User: How does a small helical binder cover a surface that mixes charged side chains with exposed hydrocarbon? The target is a Clp R domain-containing protein from Actinomycetes.

Target sequence: MLVLDRLIAKSPFAVVVTAALEESRRRGDRRLGTEHLLLGLLHDPDSALALGIGLAEARAALDRLDRAALAALGIEVEGLRPAEVPARRGKLTLGAFTSGARAVVNEAIGGTPRPRDPAQLLRVLVKLSPPDPAADLLAELGVDREAVHRWLDSRT

Starting 71-residue minibinder: DDDPNDDAAERMGRLLGYVLAQLKARLKAGEMSKEEVRREIERIRKNLMKMEGVSPAVLDEFARQAREVLA

Here is the predicted structure of the unmutated complex.
């Protein structure tokens, strides 16, 4: 996967994907999902502006969704502490992505060998529907997905 | 290989792993006894069995990690 390592270092698209991996590791997750792609996207200023939300706000919203899911299991967690999961040092591989996250990235690339623009990722992510974790996160944040689509279209 | 519930299953597995890590930390800190941890694990398992759409893979991984906590 040496090519992926080099790609990650060089473009705004690659920076966002790297940030998504970091968000996944920050949360102790073994695989990178669509919710992590959204968090990674918020490291891109233009994408954050288009969505009208900030990274800290989105991290808190994902925590709220996690607490709600735990509550549905009958688990009330007060004084929640981060999981002690060793950060896995390693290369970004396709095996690390969930099926949904791979599909999102593949569509955003669109046959282009060197994607450059994070807006391509944003366009795919805002098309997702519940119960997809990224779609749930966008809903929790109150994102107007149609306004984002109009914003993306106006830039061409 | 294209499981439409793969992302949802991954999220549930993450949350359950987080809960088990918290129980293990409390056990190691002496804040919970092994029997208290065992009761909590069984209560969570029962709630998971009541939920619709919980994949067998999620239940199997939960059971595996729970055994590690209680070992």
């Amino acid at each position: 996967m040496l090519v992926l390592d080099r790609l990650i270092a060089k473009s705004p698209f690659a920076v966002v994907v790297t940030a998504a991996l970091e968000e996944s590791r920050r949360r102790g997750d073994r695989r990178l999902g669509t919710e992590h792609l959204l968090l990674g996207l918020l490291h891109d200023p233009d994408s954050a502006l288009a969505l009208g939300i900030g990274l800290a706000e989105a991290r808190a919203a994902l925590d709220r969704l996690d607490r709600a899911a735990l509550a549905a299991l009958g688990i009330e967690v007060e004084g929640l502490r981060p999981a002690e999961v060793p950060a896995r040092r390693g290369k970004l591989t396709l095996g690390a992505f969930t099926s949904g996250a791979r599909a999102v990235v593949n569509e955003a690339i669109g046959g282009t060998p060197r994607p450059r623009d994070p807006a391509q990722l944003l366009r795919v992510l805002v098309k997702l529907s519940p119960p997809d974790p990224a779609a749930d996160l966008l809903a929790e944040l109150g994102v107007d997905r149609e306004a984002v689509h109009r914003w993306l279209d106006s830039r061409t | 290989d294209d499981d439409p519930n793969d992302d949802a299953a991954e999220r549930m597995g993450r949350l359950l792993g987080y809960v088990l890590a918290q129980l293990k930390a409390r056990l190691k800190a002496g804040e919970m006894s092994k029997e208290e941890v065992r009761r909590e694990i069984e209560r969570i398992r029962k709630n998971l069995m009541k939920m619709e759409g919980v994949s067998p893979a999620v239940l199997d991984e939960f059971a595996r990690q729970a055994r590690e906590v209680l070992a």

Model: It has to find polar partners for the charges while burying the greasy parts. Binder helix 1 runs past the target's acidic D29, D66 and D132, and joins helix 2 around the target's nonpolar L70, L73 and I75. Every structure and binding outcome here is computed rather than measured.

User: Take the starting design as the template, meaning the best design so far. Is a variant with R11->F, R14->L and E61->D predicted to bind better, worse or the same?

Model: Worse. In the template, R11 and R14 on helix 1 both form salt bridges with target D66, and R14 also pairs with D29. E61, on helix 3, has no lasting contact. The variant cannot be placed reliably. Hydrocarbon probably leaves those acids without partners, though the mutations are not tested separately.

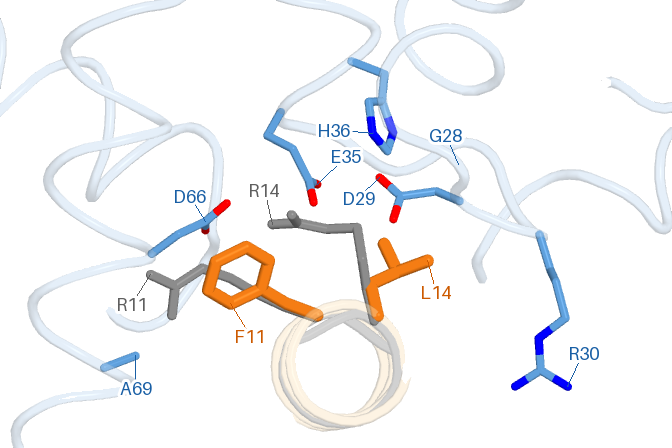
R11->F and R14->L laid onto the template's pose near target D29, E35 and D66, with old side chains gray, new ones orange and target residues blue. Here and below, any dashes link polar atoms that lie close in one sampled model; the text counts only contacts that most of the models share.

User: Could L16->V with L48->K cost the binder some of its grip?

Model: Yes, the predicted grip loosens. L16 on helix 1 grazes target L73, and L48 on helix 2 rests against it. No dependable pose emerges for the variant. A charge beside that leucine may be costly, as may valine, which is shorter and less suited to a helix.

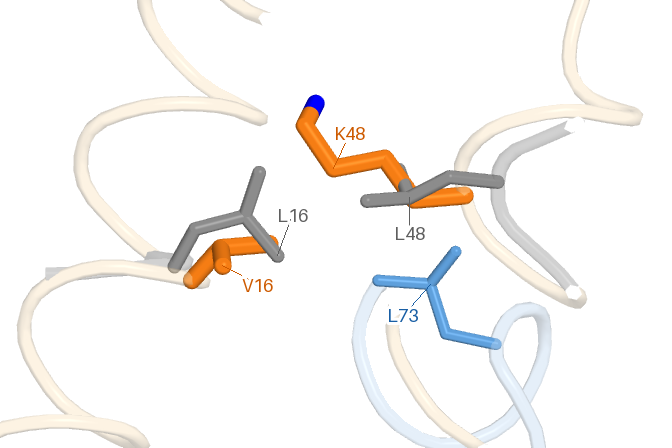
L48->K and L16->V laid onto the template's pose beside target L73.

User: Does E10->Q with I44->P improve affinity?

Model: No, computed affinity is about steady. On helix 1, Q10 keeps the glutamate's contact with target R31 but loses T98. On helix 2, P44 meets target I75 as isoleucine does. Proline usually strains a helix, yet its nonpolar ring seems to serve here. The template stays.

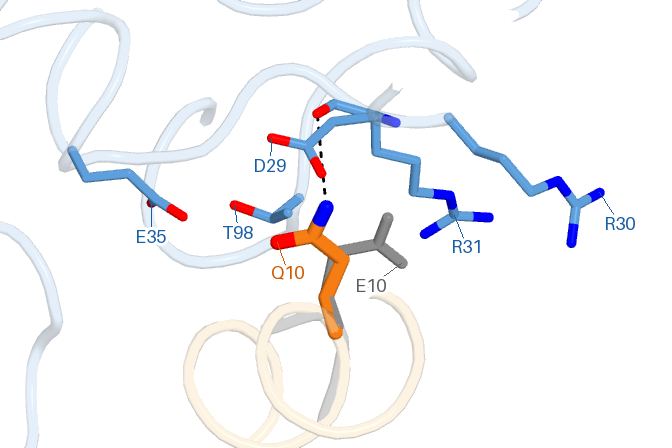
E10->Q near target R31 and T98.

User: Would you expect D7->E, L15->A and E31->V to loosen the hold?

Model: Yes, the modelled hold loosens. On helix 1, D7 hydrogen-bonds to target T98 and the G100 backbone, while L15 covers D66 and L70. Binder E31 is in a loop with no regular target contact. The variant's placement is uncertain. A longer acid may not fit near target D132, and alanine may leave a gap over L70.

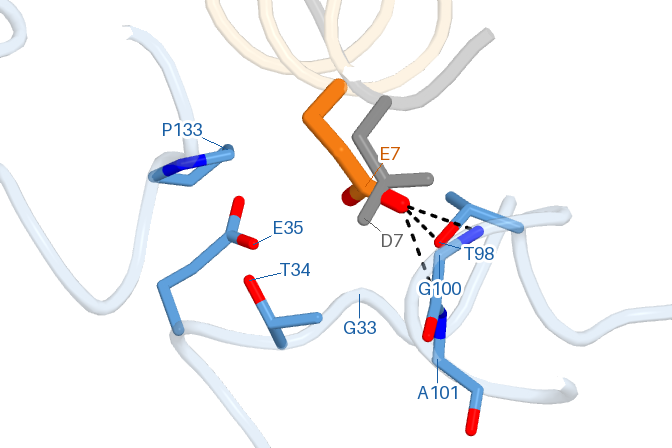
D7->E among target T34, T98, G100 and P133.

User: Is D6->N with N47->R better, worse or the same?

Model: About the same, by prediction. D6 on helix 1 only brushes target S99, and N6 has no steady partner. On helix 2, N47 hydrogen-bonds to the target's L73 backbone, whereas R47 lies against L73 and G74. The added surface may offset the lost bond. Neither mutation is kept.

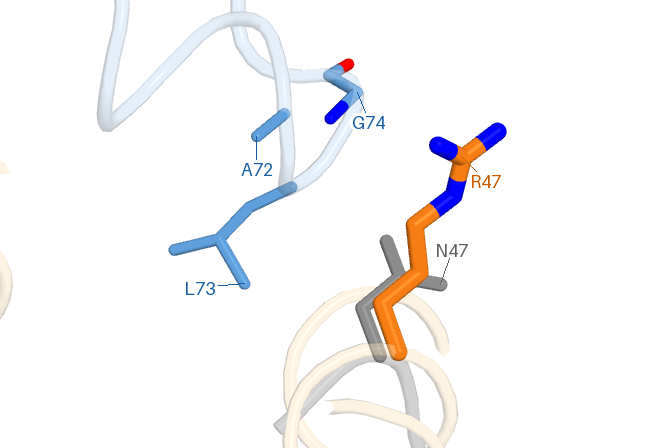
N47->R beside target L73 and G74.

User: Could D6->R with R43->S weaken the grip?

Model: No, the predicted grip stays much as before. Position 6 still just skims target S99. On helix 2, S43 gives up arginine's hydrogen bond to the target's G74 backbone and only grazes L73, while binder P4 gains contact with target P131. That bond looks dispensable in this setting, and the template is unchanged.

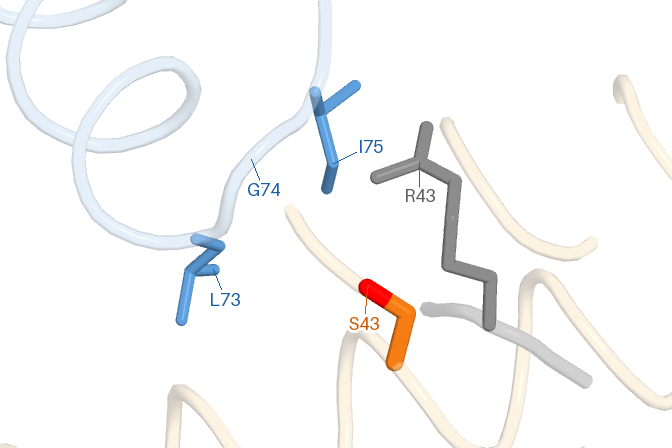
R43->S near target L73, G74 and I75.

User: Does D7->N alone improve affinity?

Model: No, predicted affinity holds roughly level. The amide removes a like-charge pairing with target D132 and hydrogen-bonds to it instead. It keeps the bond to the G100 backbone but loses the one to T98, so gain and loss may cancel. D7 stays.

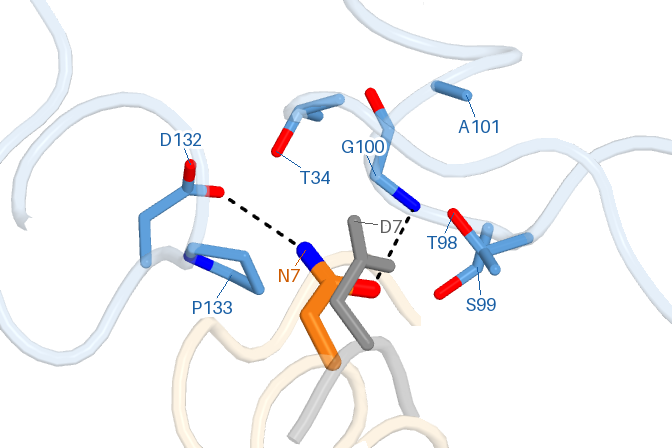
D7->N among target T98, G100 and D132.

User: Would E10->A with L48->Q loosen the hold?

Model: No, the predicted hold tightens. A10 still touches target R31 but no longer T98, and Q48 makes less contact with L73 than leucine does. Those reductions do not explain the gain. Alanine's preference for helices might help, but neither mutation is isolated. Both enter the template.

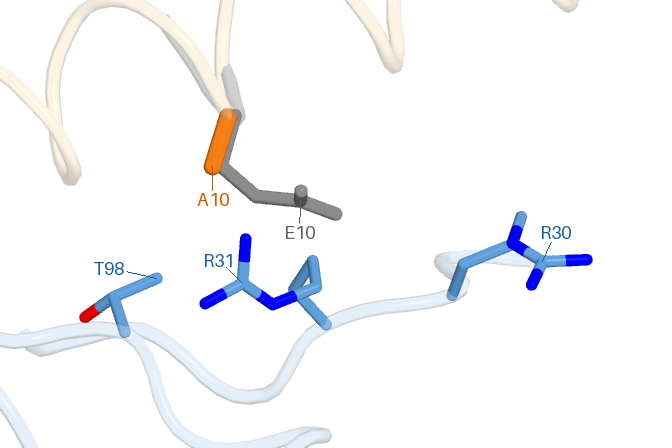
E10->A near target R31 and T98.

User: Against that template, is D6->E with R43->A better, worse or the same?

Model: Worse, in the prediction. D6 now forms a salt bridge with target R31 and hydrogen-bonds to S99, while R43 still reaches the G74 backbone. The variant has no trustworthy pose. Glutamate may be too long for that arrangement, and alanine cannot supply arginine's bond, so either could contribute.

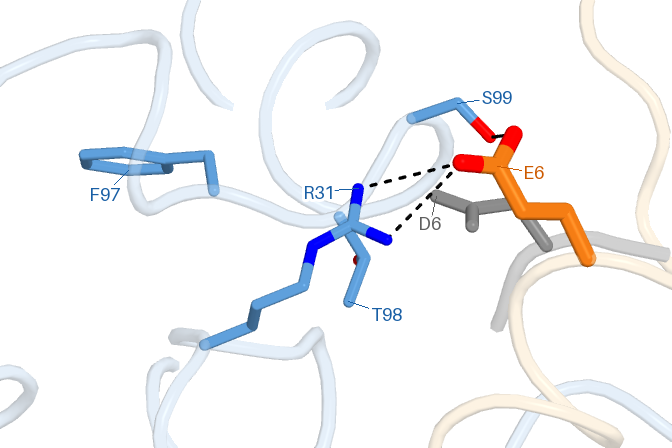
D6->E near target R31, T98 and S99.

User: Could R11->Y with R43->S cost some grip?

Model: Yes, the computed grip loosens sharply. R11 here bridges to target D66 and D136 and hydrogen-bonds to the L65 backbone. The variant removes that charge along with R43's reach to G74, and finds no convincing pose. S43 is tolerated in an earlier variant, which casts suspicion on Y11, but the template and the accompanying mutation differ.

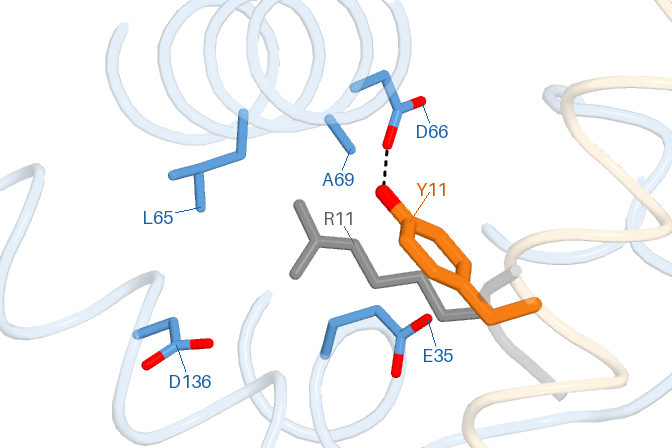
R11->Y near target L65, D66 and D136.

User: Does R14->P with I44->L improve affinity?

Model: No, predicted affinity drops steeply. R14 pairs with target D29, E35 and D66, and I44 touches I75. The variant's position is unresolved. Proline is the likelier cause, since it removes the charge and interrupts backbone hydrogen bonding within helix 1, though leucine's share is unknown.

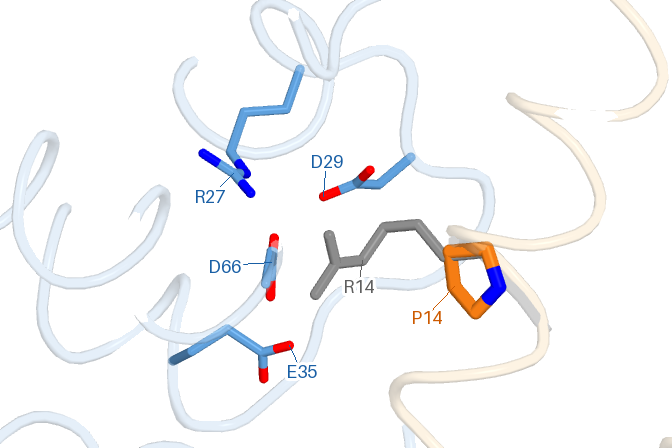
R14->P laid onto the template's pose near target D29, E35 and D66.

User: Would you expect D2->Y, D7->S and R11->Y to loosen the hold?

Model: No, the modelled hold tightens, and the pose shifts. In the binder's opening loop, D2 only skims target S99 and R102, whereas Y2 lies against L128 and hydrogen-bonds to D132. S7 replaces an acid near D132 with a hydroxyl that bonds to it and to T34. Y11 gives up arginine's salt bridges, but hydrogen-bonds to D66 and the L65 backbone and leans on P133.

Binder N5 and A8 also reach target P131, while D6 loses its links to R31 and S99. Given the previous Y11 variant, tyrosine's fit probably depends on its surroundings. All three mutations join the template, with the credit shared.

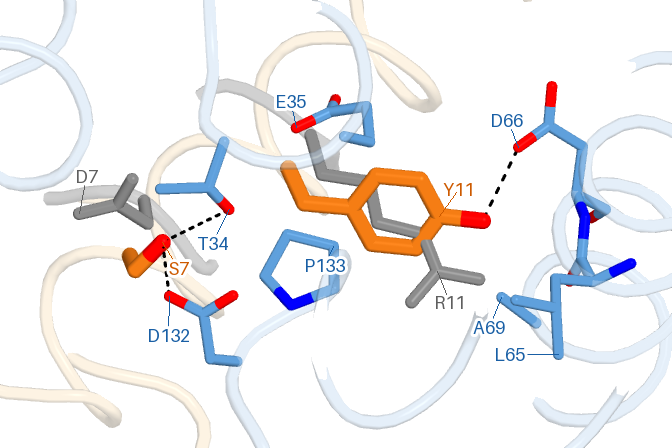
R11->Y and D7->S among target T34, D66, D132 and P133.

User: Is S7->V better, worse or the same?

Model: Far worse, by prediction. Serine hydrogen-bonds to target T34 and D132, and with valine no reliable pose remains. This lone mutation suggests that the spot needs a compact polar group, since valine adds branched bulk and has no hydroxyl to offer.

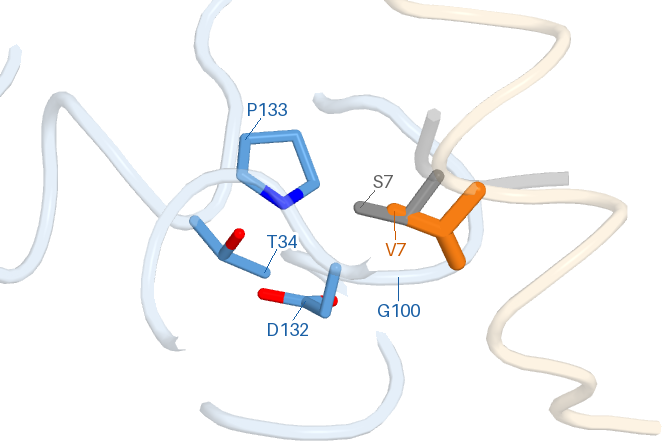
S7->V near target T34 and D132.

User: Could Y2->R, A10->R and L15->M cost some grip?

Model: Yes, the predicted grip loosens greatly. In the template, Y2 meets target L128 and D132, A10 touches T98, and L15 covers D66 and L70. The variant has no well-defined placement. Losing the ring, adding a large cation near target R31, or putting a more flexible chain over L70 could each hurt.

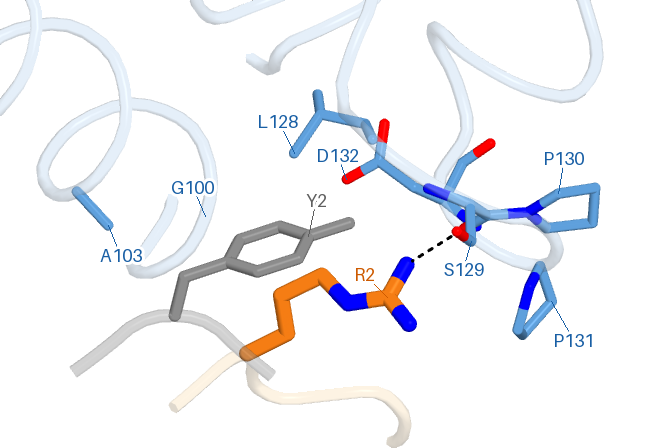
Y2->R near target L128, P131 and D132.

User: Does R14->K improve affinity?

Model: No, computed affinity is essentially steady. Lysine keeps the salt bridges to target D29 and E35 but not D66. Elsewhere, Y2 gains target A103 and Y11 loses its bond to the L65 backbone. Positive charge seems to matter more than arginine's exact shape. The template keeps R14.

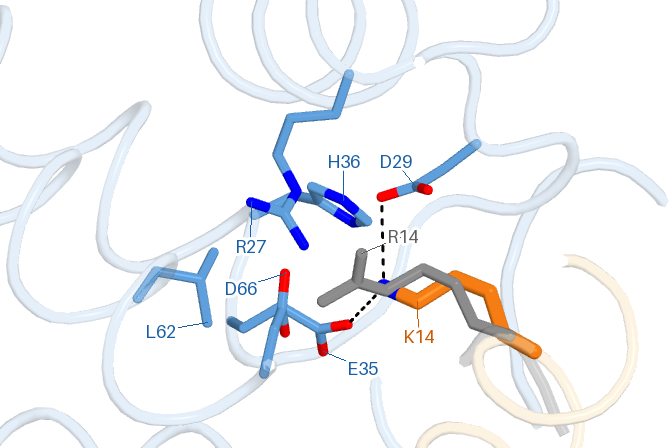
R14->K among target D29, E35 and D66.

User: Would Y18->R loosen the hold?

Model: No, the predicted hold tightens substantially. Y18, further along helix 1, touches target L80 and hydrogen-bonds to the R81 backbone. R18 instead forms salt bridges with D29 and D66, bonds to the R27 backbone and lies along G28. Binder M12 also gains target A69, and Y2 gains G100 and A103. Another cation at this acidic cluster apparently outweighs the nearby positive charge of R27. R18 enters the template.

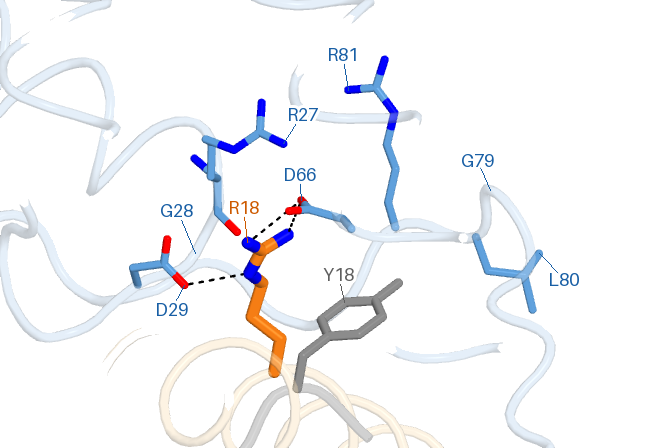
Y18->R near target R27, D29, D66 and L80.

User: Is A10->E better, worse or the same?

Model: About the same, as modelled. A10 only brushes target T98, while glutamate rests against it and hydrogen-bonds to T98 and S99. Those bonds bring no clear gain, perhaps because they compete with water. A10 stays.

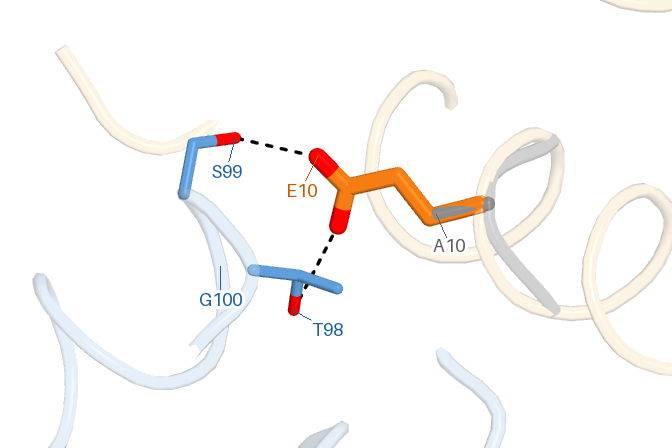
A10->E near target T98 and S99.

User: Which design comes out best overall?

Model: The one carrying D2->Y, D7->S, E10->A, R11->Y, Y18->R and L48->Q. It is predicted to bind far better than the start, with a confidently modelled interface.

Final sequence: DYDPNDSAAAYMGRLLGRVLAQLKARLKAGEMSKEEVRREIERIRKNQMKMEGVSPAVLDEFARQAREVLA

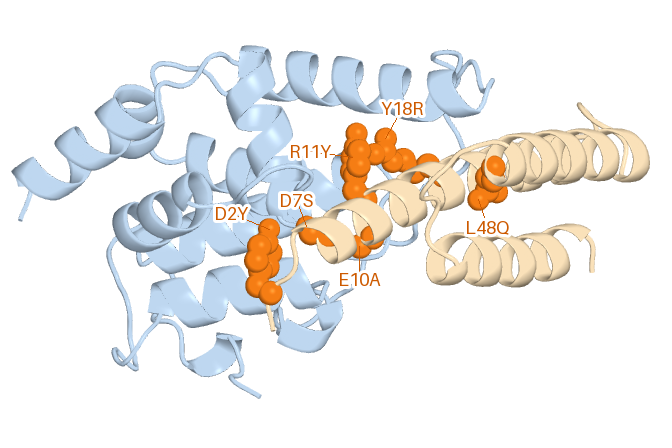
The final complex, with the target pale blue, the binder pale orange and side chains that differ from the start as orange spheres.

User: What does this target want from a binder?

Model: The predictions favor positive charge facing the target's D29, E35 and D66. Arginine at binder position 18 gives the clearest single gain, and either arginine or lysine serves at 14.

Around target D132, they favor a small hydrogen-bonding side chain at 7, with tyrosines at 2 and 11 that combine ring contact with a hydroxyl for the acids. These are supported as a set.

Over target L70, L73 and I75, the favored design keeps nonpolar M12, L15, L16, V19, I44 and M51, although none is tested alone. At the edge, R43 and N47 bond to the target backbone and neutral Q48 is accepted. Position 10 is tolerant of alanine, glutamate or glutamine.

The clearest thing to avoid is valine at 7. With less certainty, because they come alongside other mutations, the predictions also disfavor leucine or proline at 14, lysine at 48, and replacing Y2 or L15.